A binder at this site had to cover exposed hydrophobic side chains while also satisfying the charged and backbone polar groups among them, on a surface made of strands and loops. The target was an FHA domain-containing protein from unclassified Nitrospirota, possibly one domain of a longer chain, and the binder was a nanobody. All structures and outcomes were computed rather than measured, with each effect judged by comparing predicted interfaces.

Target sequence: MKRTNKPEDETRIGGPAAPEQKIPSRLQASLVILEGKVPGMEYALTKTYTVIGRDKSADIMPTDSRISRRHAVIVYLDDSYILKDLDSTNGTVMNGAFIKQANLRHGDKFRIGETTFQFVVQENPRNTTYEIE

Starting nanobody: QVQLQESGGGVVGPGGSLRLACAFSGRIPSRAVIAWFRQTPGEERDFVAAINLNIGLISYGDFVEGRFTITRDNAKNTVNLQMNFLKPEDTADYYCAAIWPIPSGGEETYWGQGTQVTVSS

In silico complex, binder last:
């Protein structure tokens, strides 16, 4: 008697997963270089995970040889932006201290290598204080 | 096709003033930086000043020491560099650039042809 292989006997991994954390369209966040090779350079934060590093696999590649290949990540989670150091060689500095992880609020500054970034977030951009007419 | 055209260079005595203009056109992203660099022969280009077109953040190189002012004229798609109290060491070719990040994580840079500034005693 032949053994039947029924589709329903398969163990299904990948049932309904937790919803992916997506950035609401009402939020426009970016990193702006305050000190570094190109001051004023602005990087839009459009992904749930944004890797900063020297390697081509990073999402943001500042021109700075003191930055690790994969130095830090910015994560959008629970209506917040979180900066995490990825065990970088030279560390991530915020408010004069090395950090492993920190919440980012509008205007917060952090340094990796010799590059200083400012986190900027706008909600409903038509009414922001950063707009130039 | 991005285009940048500098103008306003010339010869001036020490302590004099010049106003450089950078007219830009083409598909330039709203988050781009318009920047001034300068170069003397045999040297790398030095950062002079920049303005971010989206947020208006303005930056200056350390050697500027308050002598230069970058401004934007939105009506003319022009970024200007007012240069006061010029010194012989300010003699250089001055370049306008448009700079922005690209999806691969790096940056794109477009240069103008440059305008010569000469400060002679």
């Amino acid at each position: 008697m032949k053994r039947t292989n029924k589709p329903e006997d398969e163990t299904r991994i990948g049932g309904p997963a937790a919803p992916e954390q997506k950035i609401p369209s009402r939020l426009q966040a970016s990193l702006v270089i305050l000190e570094g090779k190109v001051p004023g350079m602005e990087y839009a934060l459009t992904k749930t995970y944004t890797v900063i590093g020297r390697d081509k696999s990073a999402d943001i590649m500042p021109t700075d040889s003191r930055i690790s290949r994969r130095h830090a990540v910015i994560v959008y989670l629970d209506d917040s932006y979180i900066l995490k150091d990825l065990d970088s060689t030279n560390g991530t500095v915020m408010n004069g201290a090395f950090i492993k992880q920190a919440n980012l609020r509008h205007g917060d500054k952090f340094r990796i290598g010799e590059t200083t970034f400012q986190f900027v977030v706008q909600e409903n951009p038509r009414n922001t204080t950063y707009e130039i007419e | 096709q991005v285009q940048l055209q500098e103008s306003g260079g010339g010869v001036v005595g020490p302590g004099g003033s010049l106003r450089l203009a950078c007219a830009f056109s083409g598909r330039i992203p709203s988050r781009a930086v318009i920047a001034w660099f300068r170069q003397t022969p045999g040297e790398e280009r030095d950062f002079v000043a920049a303005i971010n077109l989206n947020i208006g953040l303005i930056s200056y190189g350390d050697f500027v020491e308050g002598r230069f002012t970058i401004t934007r004229d939105n009506a003319k798609n022009t970024v200007n560099l007012q240069m006061n109290f010029l010194k012989p060491e300010d003699t250089a070719d001055y370049y306008c650039a448009a700079i922005w990040p690209i999806p691969s994580g790096g940056e794109e840079t477009y240069w103008g042809q440059g305008t010569q500034v000469t400060v002679s005693s």

Numbering ran sequentially along each chain, not by an antibody scheme. Each trial was made on, and compared with, the current lead, initially the starting nanobody.

Trial 1 combined V33P in CDR1 with G105I in CDR3. V33 had rested on target G40, and G105 had shared a backbone hydrogen bond with target M61. The pair was predicted to diminish binding greatly and was dropped. The variant could not be placed reliably, so its contacts were unknown. Either replacement might have strained the backbone.

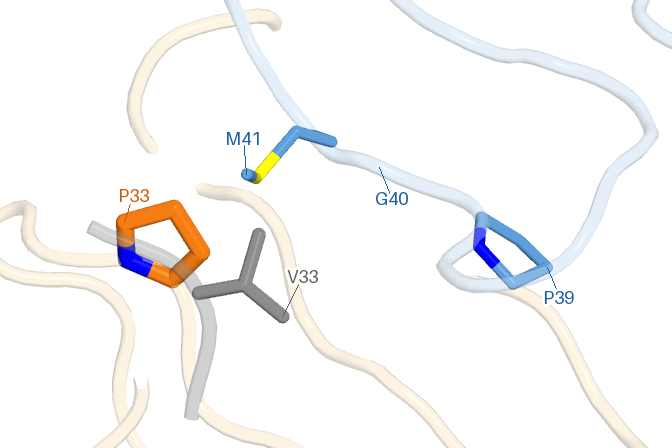
V33P laid onto the earlier design's pose near target P39, G40 and M41, with the old side chain gray, the new one orange and target residues blue. These views use one predicted model apiece and draw its polar contacts as dashes; the text goes by what most predictions agree on, which may be fewer bonds.

Trial 2 made I99T and W100E in CDR3. I99 had lain against target V38 and M41, while W100 only grazed M41. The modelled interaction got weaker, and neither was kept. T99 reached only V38, E100 still grazed M41, and binder P101 lost target Y43. Binder V33 gained M41 and binder E107 gained hydrogen bonds to target Y43 and T63, but these apparently did not make up for the lost hydrophobic cover.

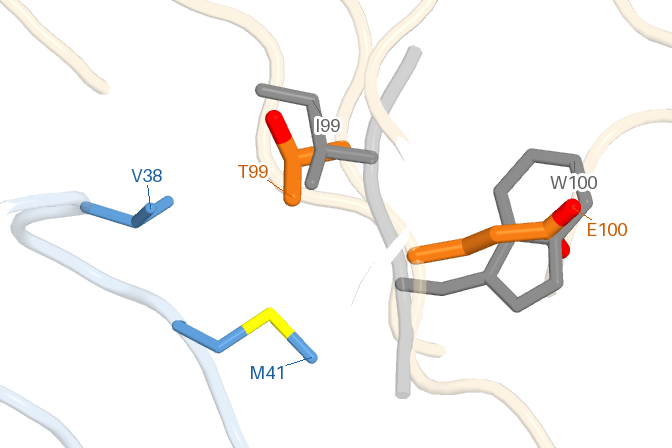
I99T and W100E beside target V38 and M41.

Trial 3 introduced P101A in CDR3, where proline had touched target M41 and Y43. This was predicted to boost binding, and the variant became the current lead. Alanine retained only Y43, and binder I55 lost target Y130, so the contacts did not explain the gain. Removing the proline ring may have let the loop settle more comfortably.

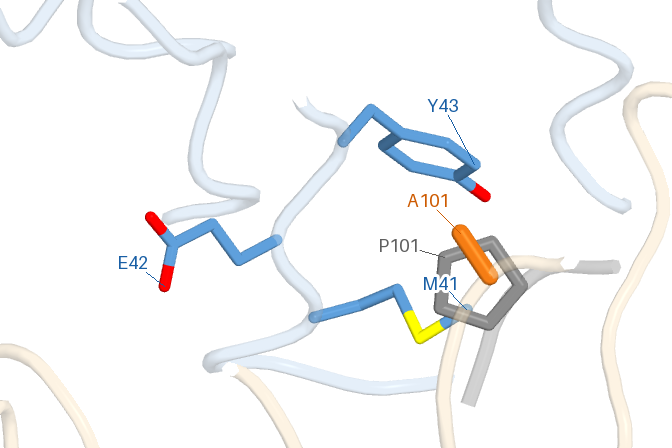
P101A with target M41, E42 and Y43.

Trial 4 placed G106F in CDR3, at a glycine that just brushed target M61. The modelled interaction weakened, so glycine stayed. The ring did pack against M61, but that contact may have cost backbone freedom next to the hydrogen bond made by binder G105.

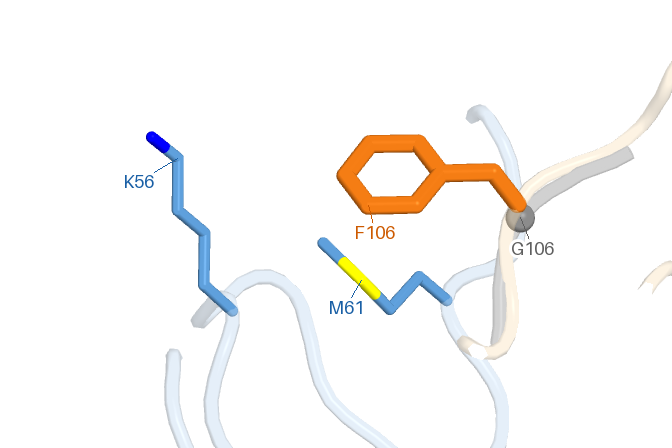
G106F near target K56 and M61.

Trial 5 made I55L in CDR2, where isoleucine had contacted only target V32. The modelled interaction got stronger, and L55 was carried forward. Leucine touched target V32, E42, V120 and Y130. It branches one carbon farther from the backbone, which probably let the same nonpolar bulk spread across more of this surface.

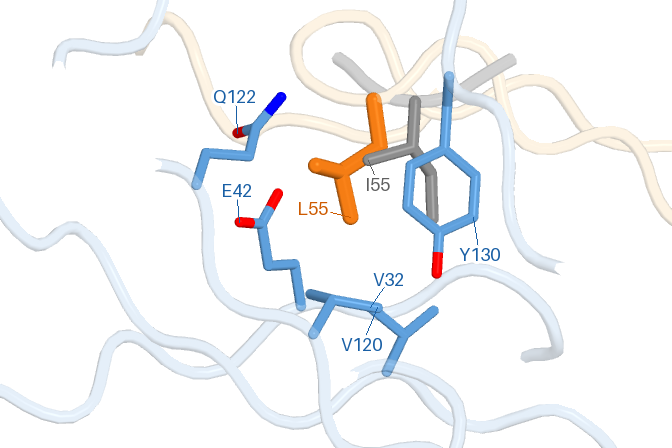
I55L among target V32, E42, V120 and Y130.

Trial 6 paired R31Q in CDR1 with L55I. R31 had formed a salt bridge with target E42 and packed against E42 and A44, while L55 had covered target V32, E42, V120 and Y130. Together they were predicted to diminish binding sharply, and both were discarded. Q31 touched E42 without a salt bridge, and I55 fell back to V32 alone. The loss seemed larger than simply undoing trial 5, suggesting that the arginine mattered too.

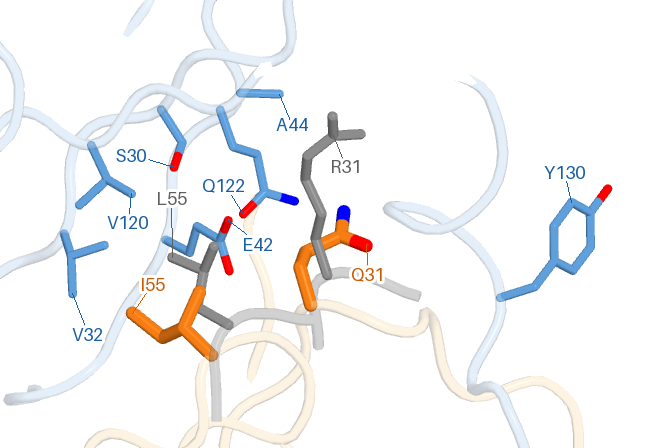
R31Q and L55I with target V32, E42, A44 and V120.

Trial 7 tested N54R in CDR2, whose asparagine had packed against target E42 and hydrogen-bonded to it. Predicted binding was essentially unchanged, and the current lead kept N54. Arginine formed a salt bridge with E42 and hydrogen bonds to target Q28 and Q122. One polar link to E42 had replaced another, and the cost of ordering a long side chain may have offset the extra bonds.

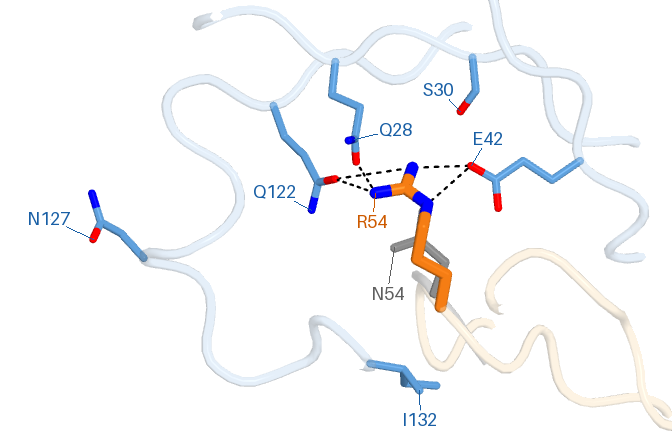
N54R near target Q28, E42 and Q122.

Trial 8 put N54T at the same hydrogen-bonding partner of target E42. The modelled interaction became much weaker, and threonine was not adopted. It hardly reached E42, probably because its hydroxyl sat too close to the backbone to substitute for the amide.

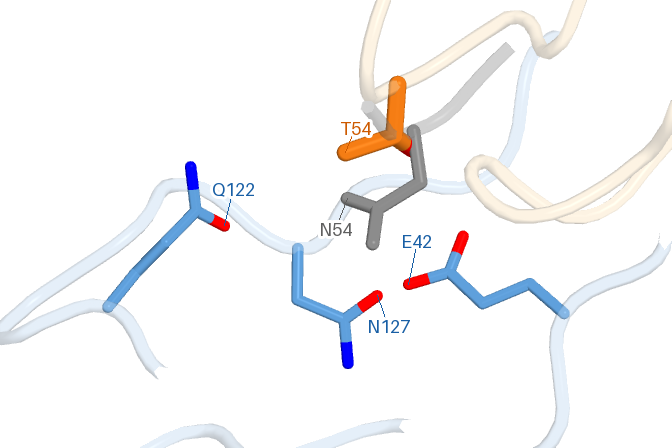
N54T with target E42, Q122 and N127.

Trial 9 joined R31Q with L55F, replacing the arginine on target E42 and A44 and the leucine on target V32, E42, V120 and Y130. A large drop in predicted binding left the current lead in place. Q31 again lacked the salt bridge and A44, while F55 exchanged Y130 for Q122 and kept the other contacts. R31Q was the likely common cause here and in trial 6, although it was never tested alone.

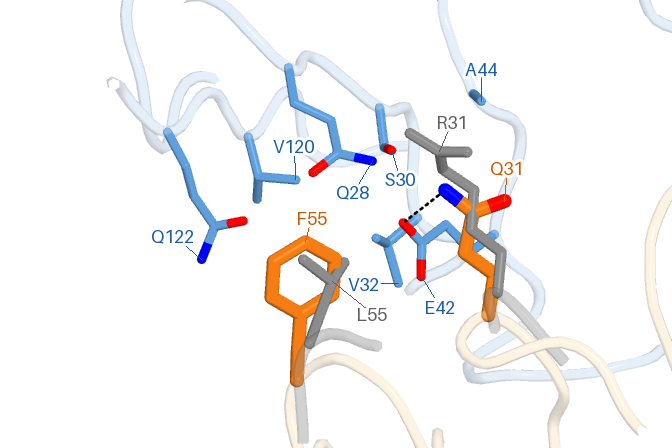
R31Q and L55F among target V32, E42, A44, V120 and Q122.

Trial 10 made L55W alone, at the leucine spanning target V32, E42, V120 and Y130. It was predicted to diminish binding and was set aside. Tryptophan hydrogen-bonded to E42 and lay against target V120, V121 and Q122, but it left V32 and Y130, and the nanobody shifted. The indole was probably too large for the space leucine had filled.

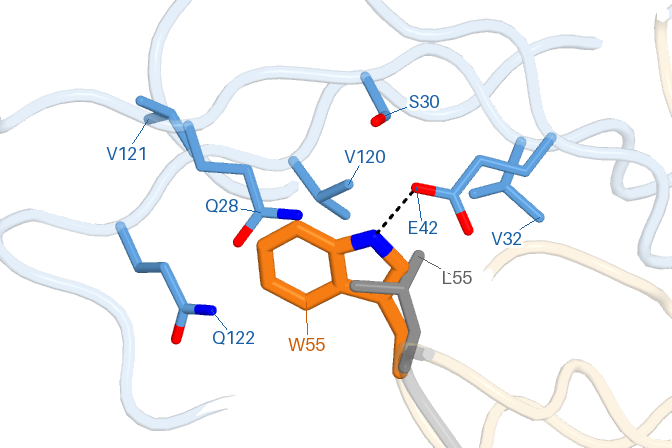
L55W with target V32, E42, V120, V121 and Q122.

Trial 11 replaced that same leucine, with the same contacts, through L55T. The modelled interaction got far weaker, so L55 remained. Threonine made only a glancing contact with target E42, and was presumably too short and polar to cover V32 and V120.

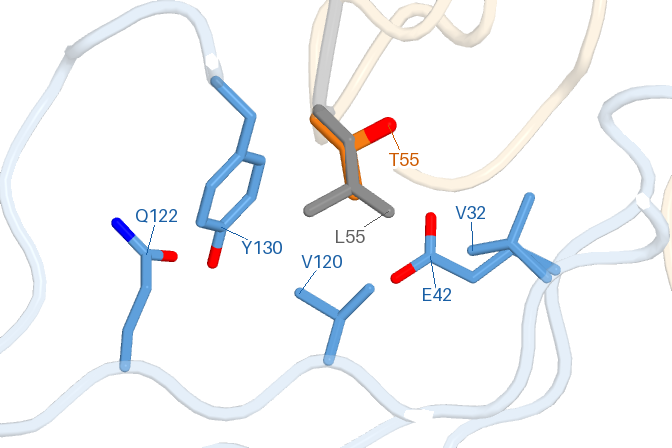
L55T near target V32, E42, V120 and Y130.

Trial 12 introduced N54Y at the asparagine bonded to target E42. This was predicted to diminish binding markedly and was not kept. Tyrosine hydrogen-bonded to target Q28 instead, while binder R31 lost target A44 and binder L55 lost target V120. Taken with arginine and threonine, this suggested that position 54 needed a polar link to E42 itself.

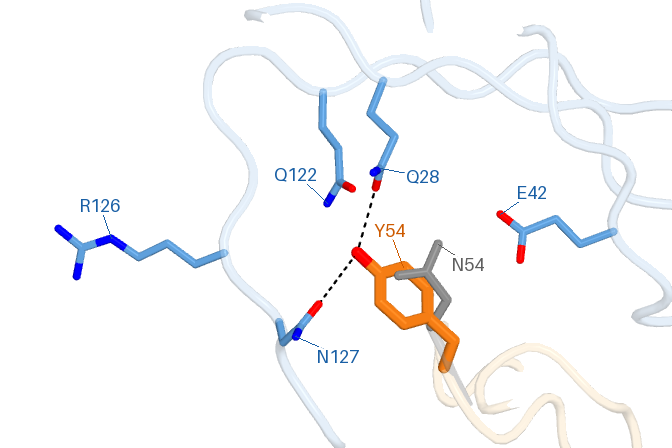
N54Y with target Q28, E42 and Q122.

Trial 13 combined I99Y and I102T in CDR3. I99 had packed against target V38 and M41, whereas I102 had no lasting target contact. The pair was predicted to boost binding, and both entered the current lead. Y99 kept V38 and M41, added target P39 and hydrogen-bonded to its backbone. T102 still made no consistent contact, the pose shifted, and binder E107 gained a hydrogen bond to target T63. Tyrosine's mix of ring and hydroxyl plausibly suited this loop, but the two replacements were not separated.

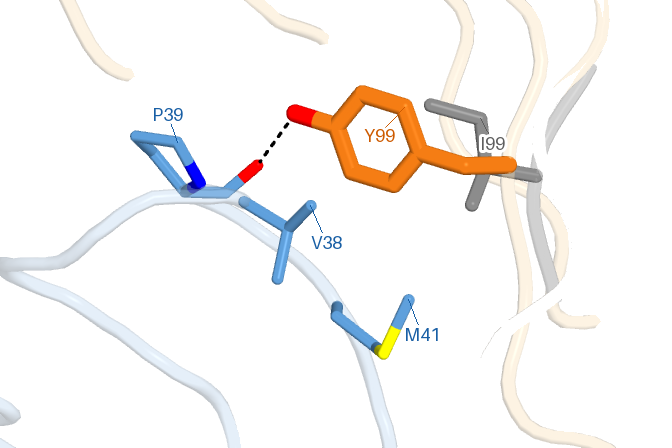
I99Y beside target V38, P39 and M41.

Trial 14 made Y99E, at the tyrosine that covered target V38, P39 and M41 and bonded to the P39 backbone. The modelled interaction weakened greatly, and Y99 was retained. Glutamate touched only V38. A carboxylate can neither donate a hydrogen bond to a backbone carbonyl nor cover nonpolar side chains well, which probably explained the loss.

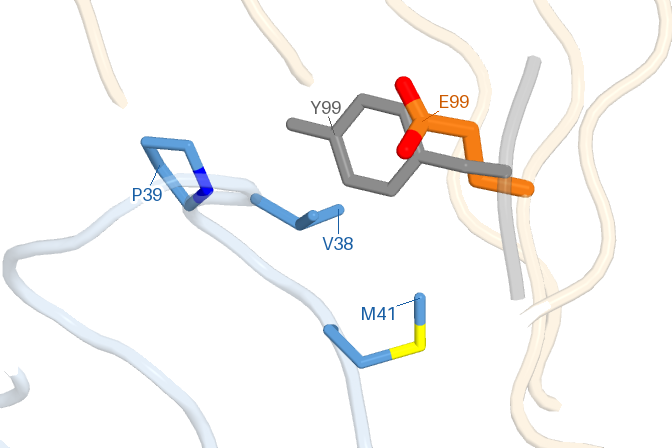
Y99E beside target V38, P39 and M41.

Trial 15 tested V33I in CDR1, where valine sat on target G40. The modelled interaction got weaker, so valine stayed. Isoleucine kept G40 and added target M41, so the contacts gave no clear reason. The extra carbon may have crowded a close approach to the target backbone.

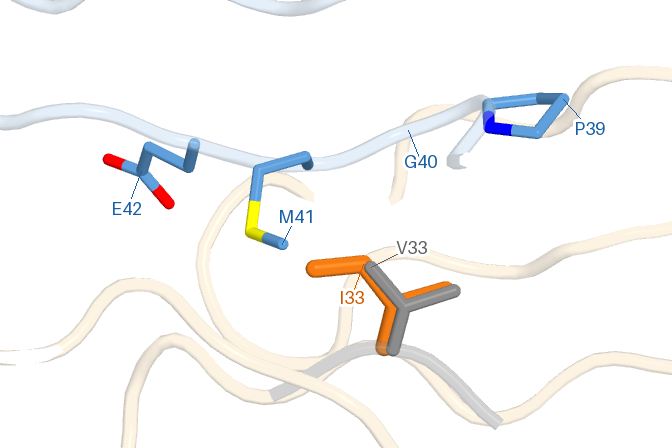
V33I with target P39, G40, M41 and E42.

The best design came from trial 13, carried I55L, I99Y, P101A and I102T, and was predicted to bind far more strongly than the start. In its confidently modelled interface, binder L55 packed on target E42, while binder L57 covered target V32.

Final nanobody: QVQLQESGGGVVGPGGSLRLACAFSGRIPSRAVIAWFRQTPGEERDFVAAINLNLGLISYGDFVEGRFTITRDNAKNTVNLQMNFLKPEDTADYYCAAYWATPSGGEETYWGQGTQVTVSS

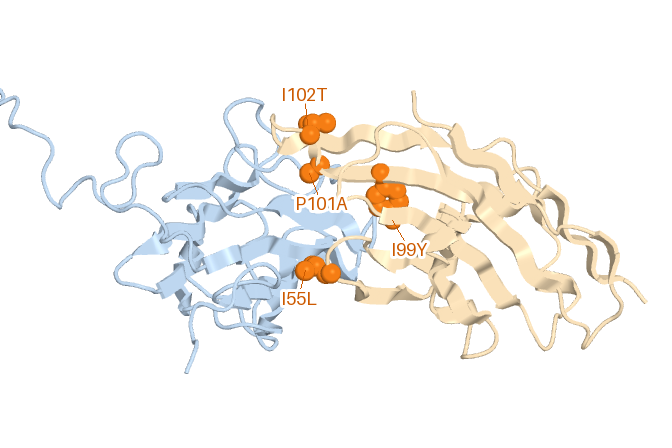
The whole final complex, with the target pale blue, the binder pale orange and side chains that differ from the start as orange spheres.

The predictions favored a binder that surrounded target E42 with polar partners: arginine at 31, the unvaried N52, and asparagine or arginine at 54, with leucine alongside at 55. Over target V38, P39 and M41, they favored tyrosine at 99, supplying nonpolar cover and a hydrogen bond to the backbone, with the unvaried binder F47 also on P39. Compact residues were preferred nearby, namely valine at 33 against target G40, alanine at 101 against target Y43, and glycine at 106 beside the backbone bond from binder G105 to target M61. The choices to avoid were threonine or tyrosine at 54, threonine or tryptophan at 55, an acid at 99, extra bulk at 33 or 106, and probably any loss of the positive charge at 31.